Mutating a nanobody against thioredoxin-2

Target, thioredoxin-2 from Drosophila yakuba: MVYQIKDKADLNGQLTKASGKLVVLDFFATWCGPCKMISPKLAELSTQYADTVVVLKVDVDECEDIAMEYNISSMPTFVFLKNGVKVEEFAGANAQRLEDVIKANI

Starting nanobody, numbered sequentially along the chain: EVQLVESGGGLVQPGGSLTLSCAASGFPGSITDAAWYRQAPGKKRELVAGIDSDGDTDYMDSVKGRFTISRDNAKNSVYLQMNSLRAEDTAVYYCAAAQGIYEMKLYWGQGTLVTVSS

Co-folded model of the target and the binder:
């Protein structure tokens, strides 16, 4: 359900495997307090919507190239993809918005 | 405008100690989260240590027990105490800081050079 991306090739592979599902990219850093606060909710949602949602975590310090590609300037940032196309993006530990965007795109 | 200014770098012998400082200004309040990164010539920038709003710290494995990150909210400053320095600790050290309970926006300093050599 929640999978941490190793590198760009890994991200591309996971996006291909997730065809037909809503992909949630969670950009985080290990020292990010708000990222830690929302992590339990994200894990809960990934289980609740396991049939229709794939959650991929991207550590911005391990995957600098991916973070630069997505222009990540604050955390957590959630990017929502469906079939490789971004359908929504927002920053901040907003649990209600996270669930609302998931529901709207499944 | 938010600014982070690092200081305290220099030349030190193996086994020696340095204290790095990072002074934050231009934030509307106290910083909540902070980190130290380093980048050695020809290498990727790497996270060295982090501290969050609760005071919880995290360290890369190679510096655990030798380095200590701390924060002084009254001075809006972040510190890295570096002990038992080794040649592989030679790098430019960067401060990163953020403010926010809800959203962490990243700000970076310009770096301070630490050289560990006999």
């Amino acid at each position: 359900m929640v999978y941490q991306i190793k590198d760009k090739a890994d991200l591309n592979g996971q996006l291909t495997k997730a065809s037909g599902k809503l992909v949630v990219l969670d950009f985080f850093a290990t020292w990010c307090g708000p990222c830690k606060m929302i992590s339990p909710k994200l894990a809960e949602l990934s289980t609740q919507y396991a049939d229709t949602v794939v959650v991929l975590k991207v550590d911005v310090d391990e995957c600098e190239d991916i973070a630069m590609e997505y222009n990540i300037s604050s955390m957590p940032t959630f990017v929502f993809l469906k079939n490789g196309v971004k359908v929504e993006e927002f920053a901040g530990a907003n649990a209600q918005r996270l669930e609302d965007v998931i529901k709207a795109n499944i | 405008e938010v600014q982070l200014v690092e200081s305290g770098g220099g030349l030190v012998q193996p086994g020696g100690s340095l204290t790095l400082s990072c002074a934050a200004s231009g934030f509307p309040g106290s910083i909540t989260d902070a980190a130290w990164y380093r980048q050695a010539p020809g290498k990727k920038r790497e996270l060295v240590a982090g501290i969050d709003s609760d005071g919880d710290t995290d360290y890369m494995d190679s510096v655990k027990g030798r380095f200590t990150i701390s924060r002084d909210n009254a001075k809006n400053s972040v510190y890295l105490q570096m002990n038992s320095l080794r040649a592989e600790d030679t790098a430019v050290y960067y401060c990163a800081a953020a403010q926010g309970i809800y959203e962490m926006k990243l700000y970076w300093g310009q770096g301070t050079l630490v050289t560990v050599s006999s």

All structures here are computed, and every binding outcome is inferred from them rather than measured.

Problem 1. The starting binder is the first reference. What happens with D to P at position 58 in its CDR2 loop and K to Y at position 105 in CDR3?

Solution. Predicted binding is about the same, so the reference stays. P58 rests against target T30 and Y105 against target S74, which the old residues only graze. Binder D52 and D56 also gain contacts, without evident benefit.

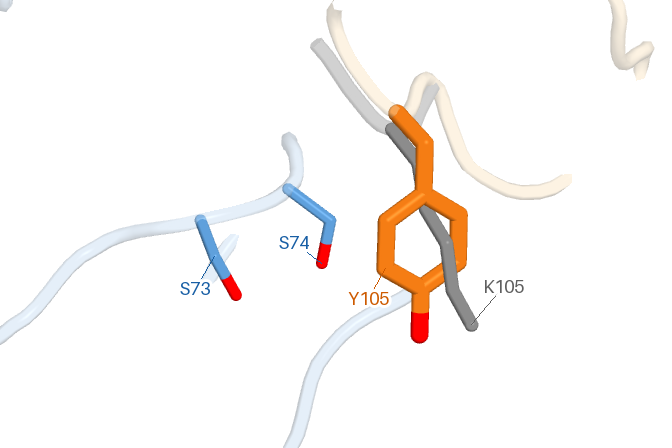
K to Y at position 105 beside target S73 and S74, with the old side chain gray, the new one orange and target residues blue. Dashes in these pictures mark polar contacts in a single prediction; the discussion ignores those that don't recur across predictions.

Problem 2. What does M to Y at position 104 in CDR3 do?

Solution. The mutation is predicted to diminish binding and is dropped. M104 lies against target W31, C32, P34 and M75. Tyrosine keeps the backbone hydrogen bond to M75 but loses the packing with W31 and M75. Its polar hydroxyl may suit this largely nonpolar patch poorly.

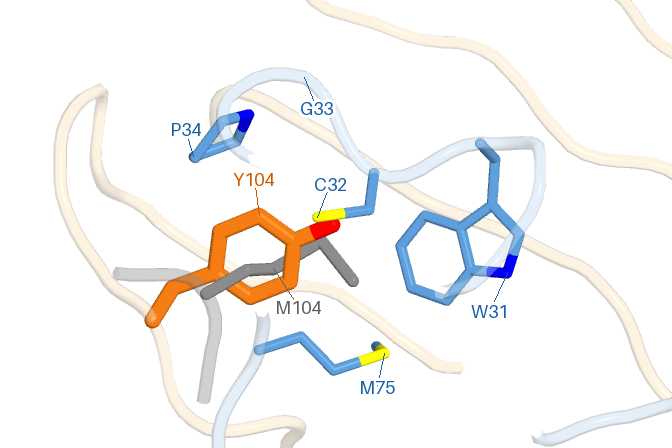
M to Y at position 104, with target W31, C32, P34 and M75.

Problem 3. How does S to N at position 53 in CDR2 fare alongside Y to E at position 102 in CDR3?

Solution. The pair is expected to enhance affinity, and this variant becomes the reference. Neither residue at 53 makes a lasting target contact. E102 retains the backbone hydrogen bond to target A93 but gives up tyrosine's packing along target G92 to N94 and its hydrogen bond to N94. The contacts do not explain the gain, and neither mutation can be credited alone.

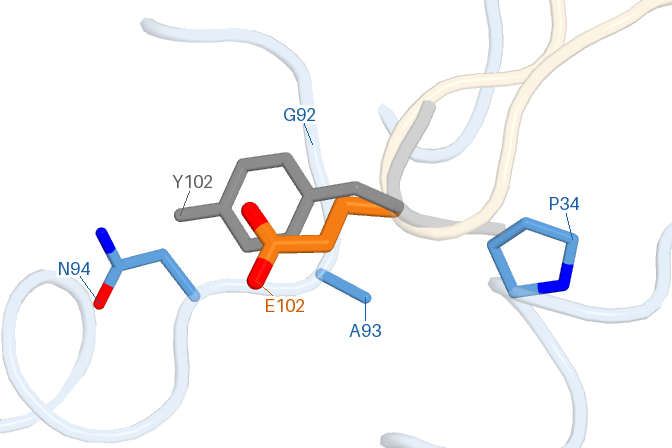
Y to E at position 102, with target G92, A93 and N94.

Problem 4. What follows from A to L at position 98 and M to L at position 104, both in CDR3?

Solution. Expected affinity hardly changes, and neither is kept. Unlike alanine, L98 reaches target W31, C32 and M75. Position 104 stops packing against those same residues, retaining target P34 and the backbone bond to M75. One side chain may simply take over from the other.

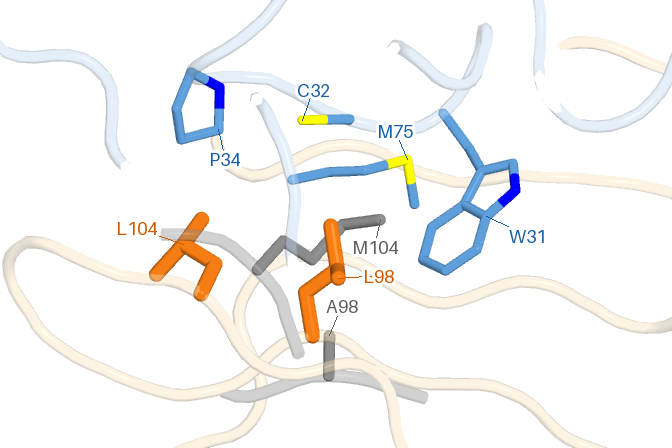
A to L at position 98 and M to L at position 104, with target W31, C32, P34 and M75.

Problem 5. What about M to I at position 104 alone?

Solution. Predicted binding holds level, and the reference stands. Isoleucine loses target W31 but preserves packing with C32, P34 and M75 and the backbone bond, suggesting that another nonpolar side chain can serve here.

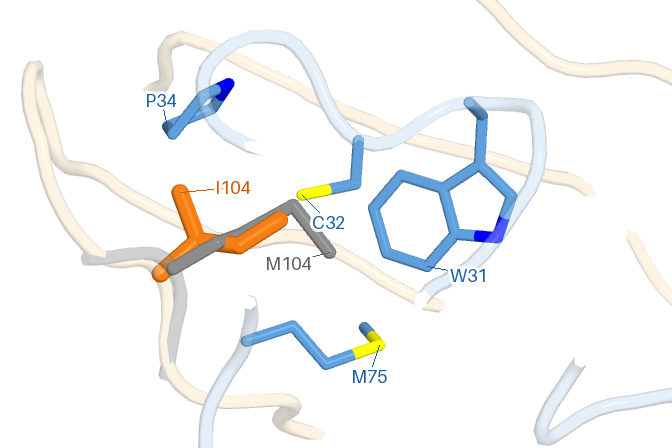
M to I at position 104, with target W31, C32, P34 and M75.

Problem 6. What is the effect of A to W at position 35 in CDR1?

Solution. Predicted binding is far weaker, and the variant is discarded. A35 sits against target W31, whereas the variant cannot be placed reliably on the target. The bulky indole probably takes space that W31 needs.

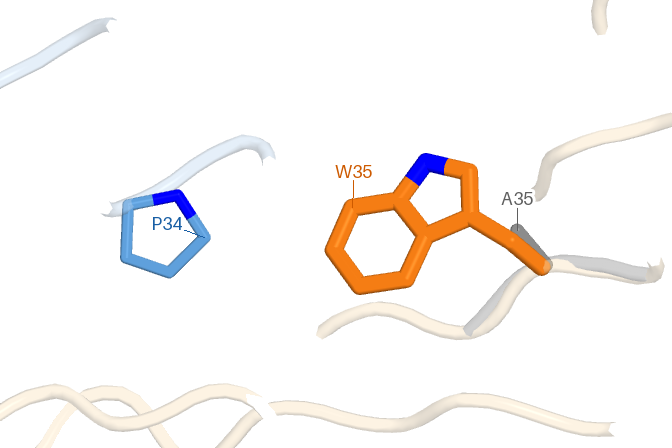
A to W at position 35 near target P34, with the old binder laid onto the new pose.

Problem 7. How does I to S at position 101 in CDR3 compare?

Solution. It is expected to leave affinity much as it was and is not retained. Both residues only brush target P34 and M37, so this side chain seems to contribute little.

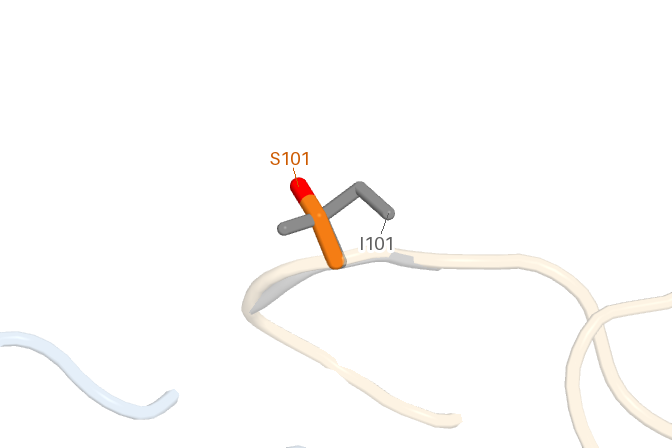
I to S at position 101, with no target residue close enough to draw.

Problem 8. What comes of A to F at position 96 with G to Y at position 100, both in CDR3?

Solution. Together they are expected to reduce affinity sharply and are dropped. In the reference, A96 touches target W31 and G100 skims target P34; the variant yields no dependable model of the complex. Crowding at W31 or loss of glycine's flexibility could be responsible.

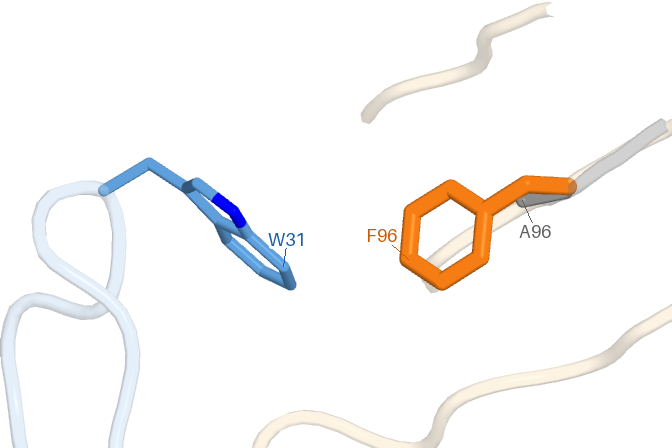
A to F at position 96 near target W31, with the old binder laid onto the new pose.

Problem 9. What does A to L at position 98 do by itself?

Solution. It is predicted to boost binding slightly and joins the reference. Leucine reaches target W31 and C32, plausibly filling nonpolar space that alanine cannot. Binder L106 gains a backbone hydrogen bond to target S73, while binder M104 loses its contacts with W31 and C32, which may limit the benefit.

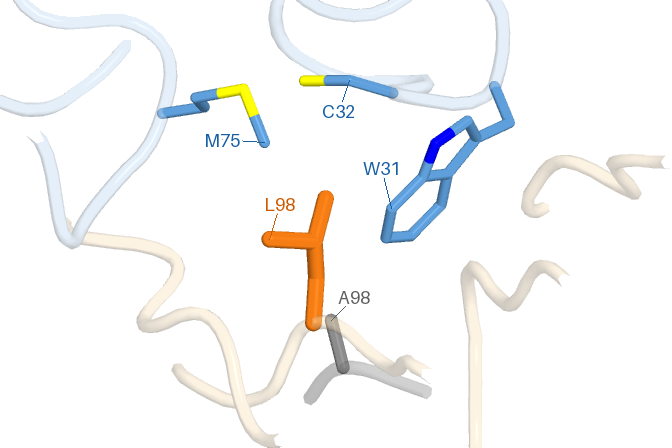
A to L at position 98, with target W31, C32 and M75.

Problem 10. What results from P to T at position 28 in CDR1 and M to L at position 104?

Solution. There is little change in predicted binding, so the reference remains. Position 28 has no stable target contact either way. L104 reproduces methionine's packing against target P34 and backbone bond to M75. Added contacts between binder E102 and target G92 to N94 bring no clear advantage.

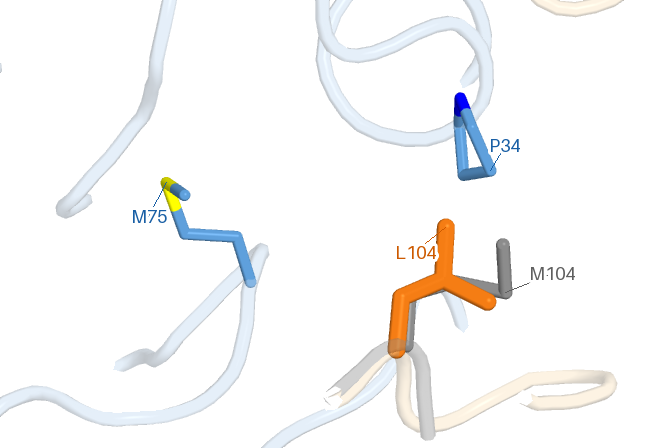
M to L at position 104, with target P34 and M75.

Problem 11. How do L to T at position 98 and E to Y at position 103 in CDR3 fare?

Solution. The variant is predicted to diminish binding and is set aside. The smaller, more polar T98 loses target W31 and C32. E103 hydrogen-bonds to target S74 and lies against S74 and A91, whereas Y103 makes only glancing contacts. Binder L106 also loses its backbone bond to target S73. Either mutation could be at fault.

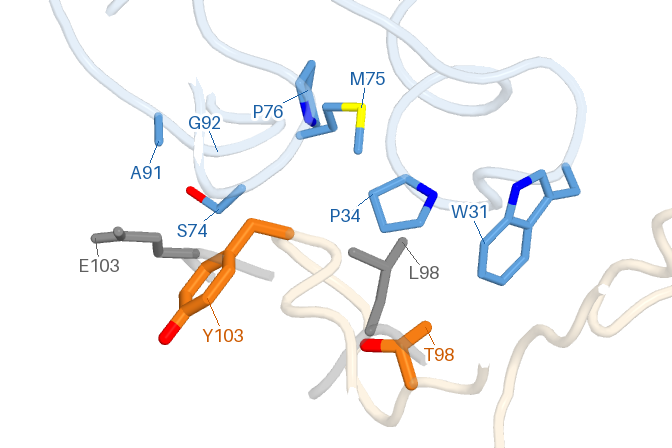
L to T at position 98 and E to Y at position 103, with target residues including W31, S74 and A91.

Problem 12. What happens with D to S at position 33 in CDR1?

Solution. Expected affinity is similar, and D33 stays. Both residues lean on target W31 and hydrogen-bond to the backbone of target G33. Serine adds a bond to the W31 backbone. A small polar group seems sufficient, charged or not.

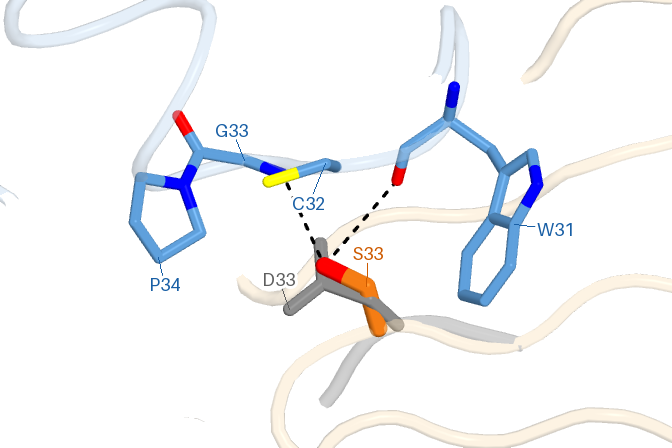
D to S at position 33, with target W31 through P34.

Problem 13. What about A to Y at position 97 and E to T at position 102, both in CDR3?

Solution. Predicted binding is weaker, so neither carries forward. Position 97 remains at the fringe of target W31. T102 gains packing and a backbone hydrogen bond with target A93, which E102 only grazes in this reference. These contacts leave the decline unexplained.

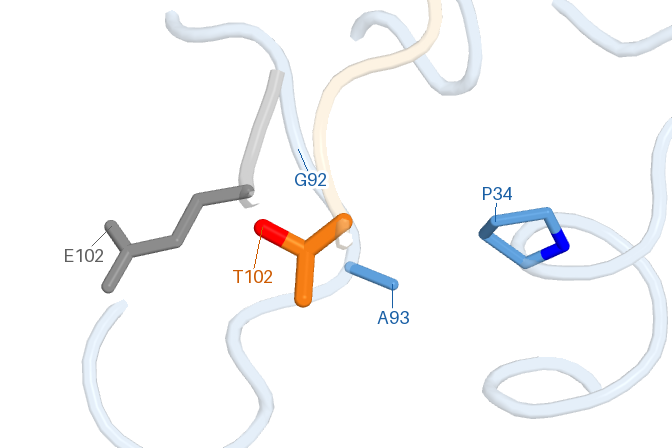
E to T at position 102, with target P34, G92 and A93.

Problem 14. What if D to S at position 33 is combined with M to L at position 104?

Solution. The combination leaves predicted binding essentially unchanged and is not adopted. S33 again adds a bond to the backbone of target W31, and L104 preserves the contacts with target P34 and M75. Both look like workable substitutes.

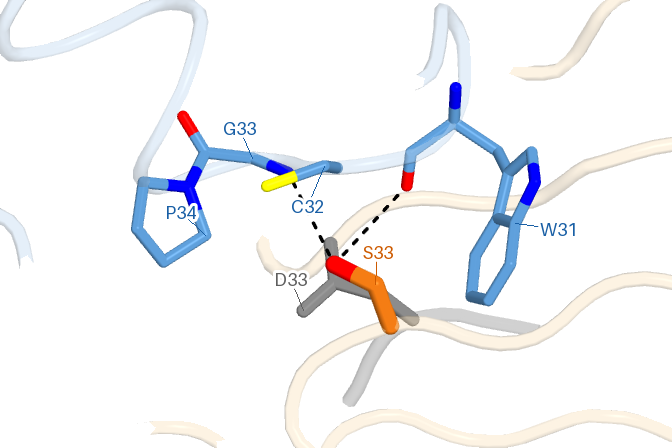
D to S at position 33, beside target W31, C32, G33 and P34.

Problem 15. How does D to Q at position 52 in CDR2 fare with M to F at position 104?

Solution. This pair is predicted to boost binding greatly, giving a new reference. Position 52 trades a salt bridge with target K36 for packing against G33 and K36. F104 keeps the contact with target P34 and the backbone bond to M75, while binder E103 loses its hydrogen bond to target S74. The longer, neutral glutamine may fit better, and aromatic rings often pair well with proline, but neither mutation is tested alone.

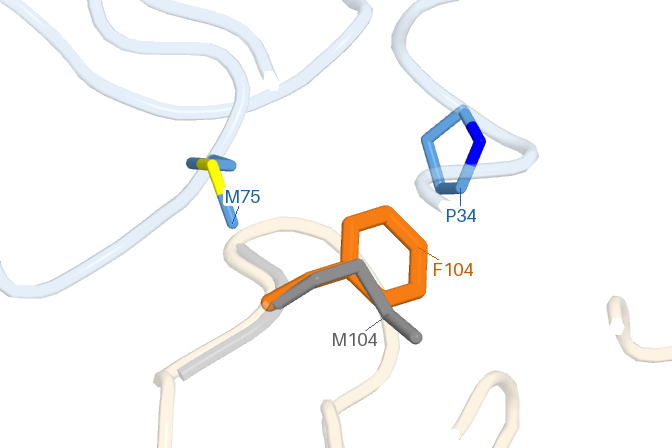
M to F at position 104, with target P34 and M75.

Problem 16. What follows from E to Y at position 103 and K to T at position 105?

Solution. These mutations are expected to reduce affinity and are dropped. Position 103 still meets target A91, and position 105 still only skirts target S73 and S74, so the contacts offer no explanation.

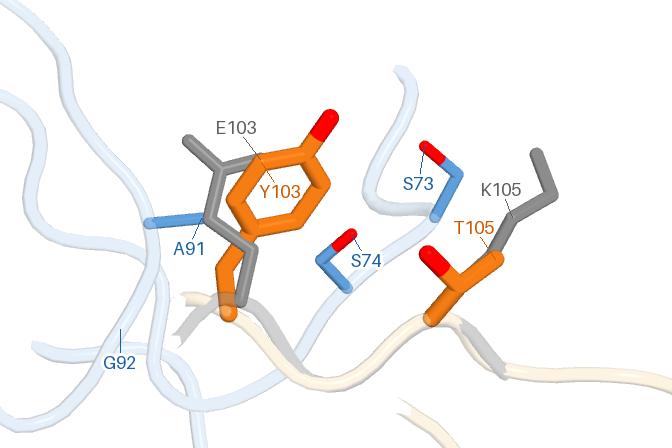
E to Y at position 103 and K to T at position 105, with target S73, S74, A91 and G92.

The best design overall is variant 15, with far stronger predicted binding than the start. It carries the new residues Q52, N53, L98, E102 and F104.

Final sequence: EVQLVESGGGLVQPGGSLTLSCAASGFPGSITDAAWYRQAPGKKRELVAGIQNDGDTDYMDSVKGRFTISRDNAKNSVYLQMNSLRAEDTAVYYCAALQGIEEFKLYWGQGTLVTVSS

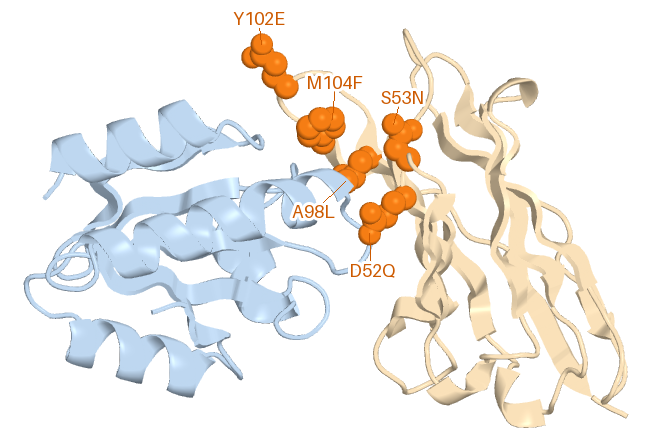
The final complex, with the target pale blue, the binder pale orange and side chains that differ from the start as orange spheres.

The predictions favor a binder that surrounds target W31 with small residues at 35 and 96, leucines at 47, 98 and 106, and framework Y37, which hydrogen-bonds to target W31 and D61. A small polar residue at 33 bonds to the backbone of target G33. Salt bridges link binder R45 to target E64 and binder D56 to target K36, while the backbone at binder 104 and 106 pairs with target M75 and S73, respectively.

Beside target P34, the models favor a nonpolar residue at 104, with the best result from phenylalanine accompanied by Q52. N53 and E102 are likewise supported only as a pair. The predictions argue against tryptophan at 35 and tyrosine at 104, and against the pairs F96 with Y100, Y97 with T102, and Y103 with either T98 or T105. Extra contacts alone do not reliably improve predicted binding.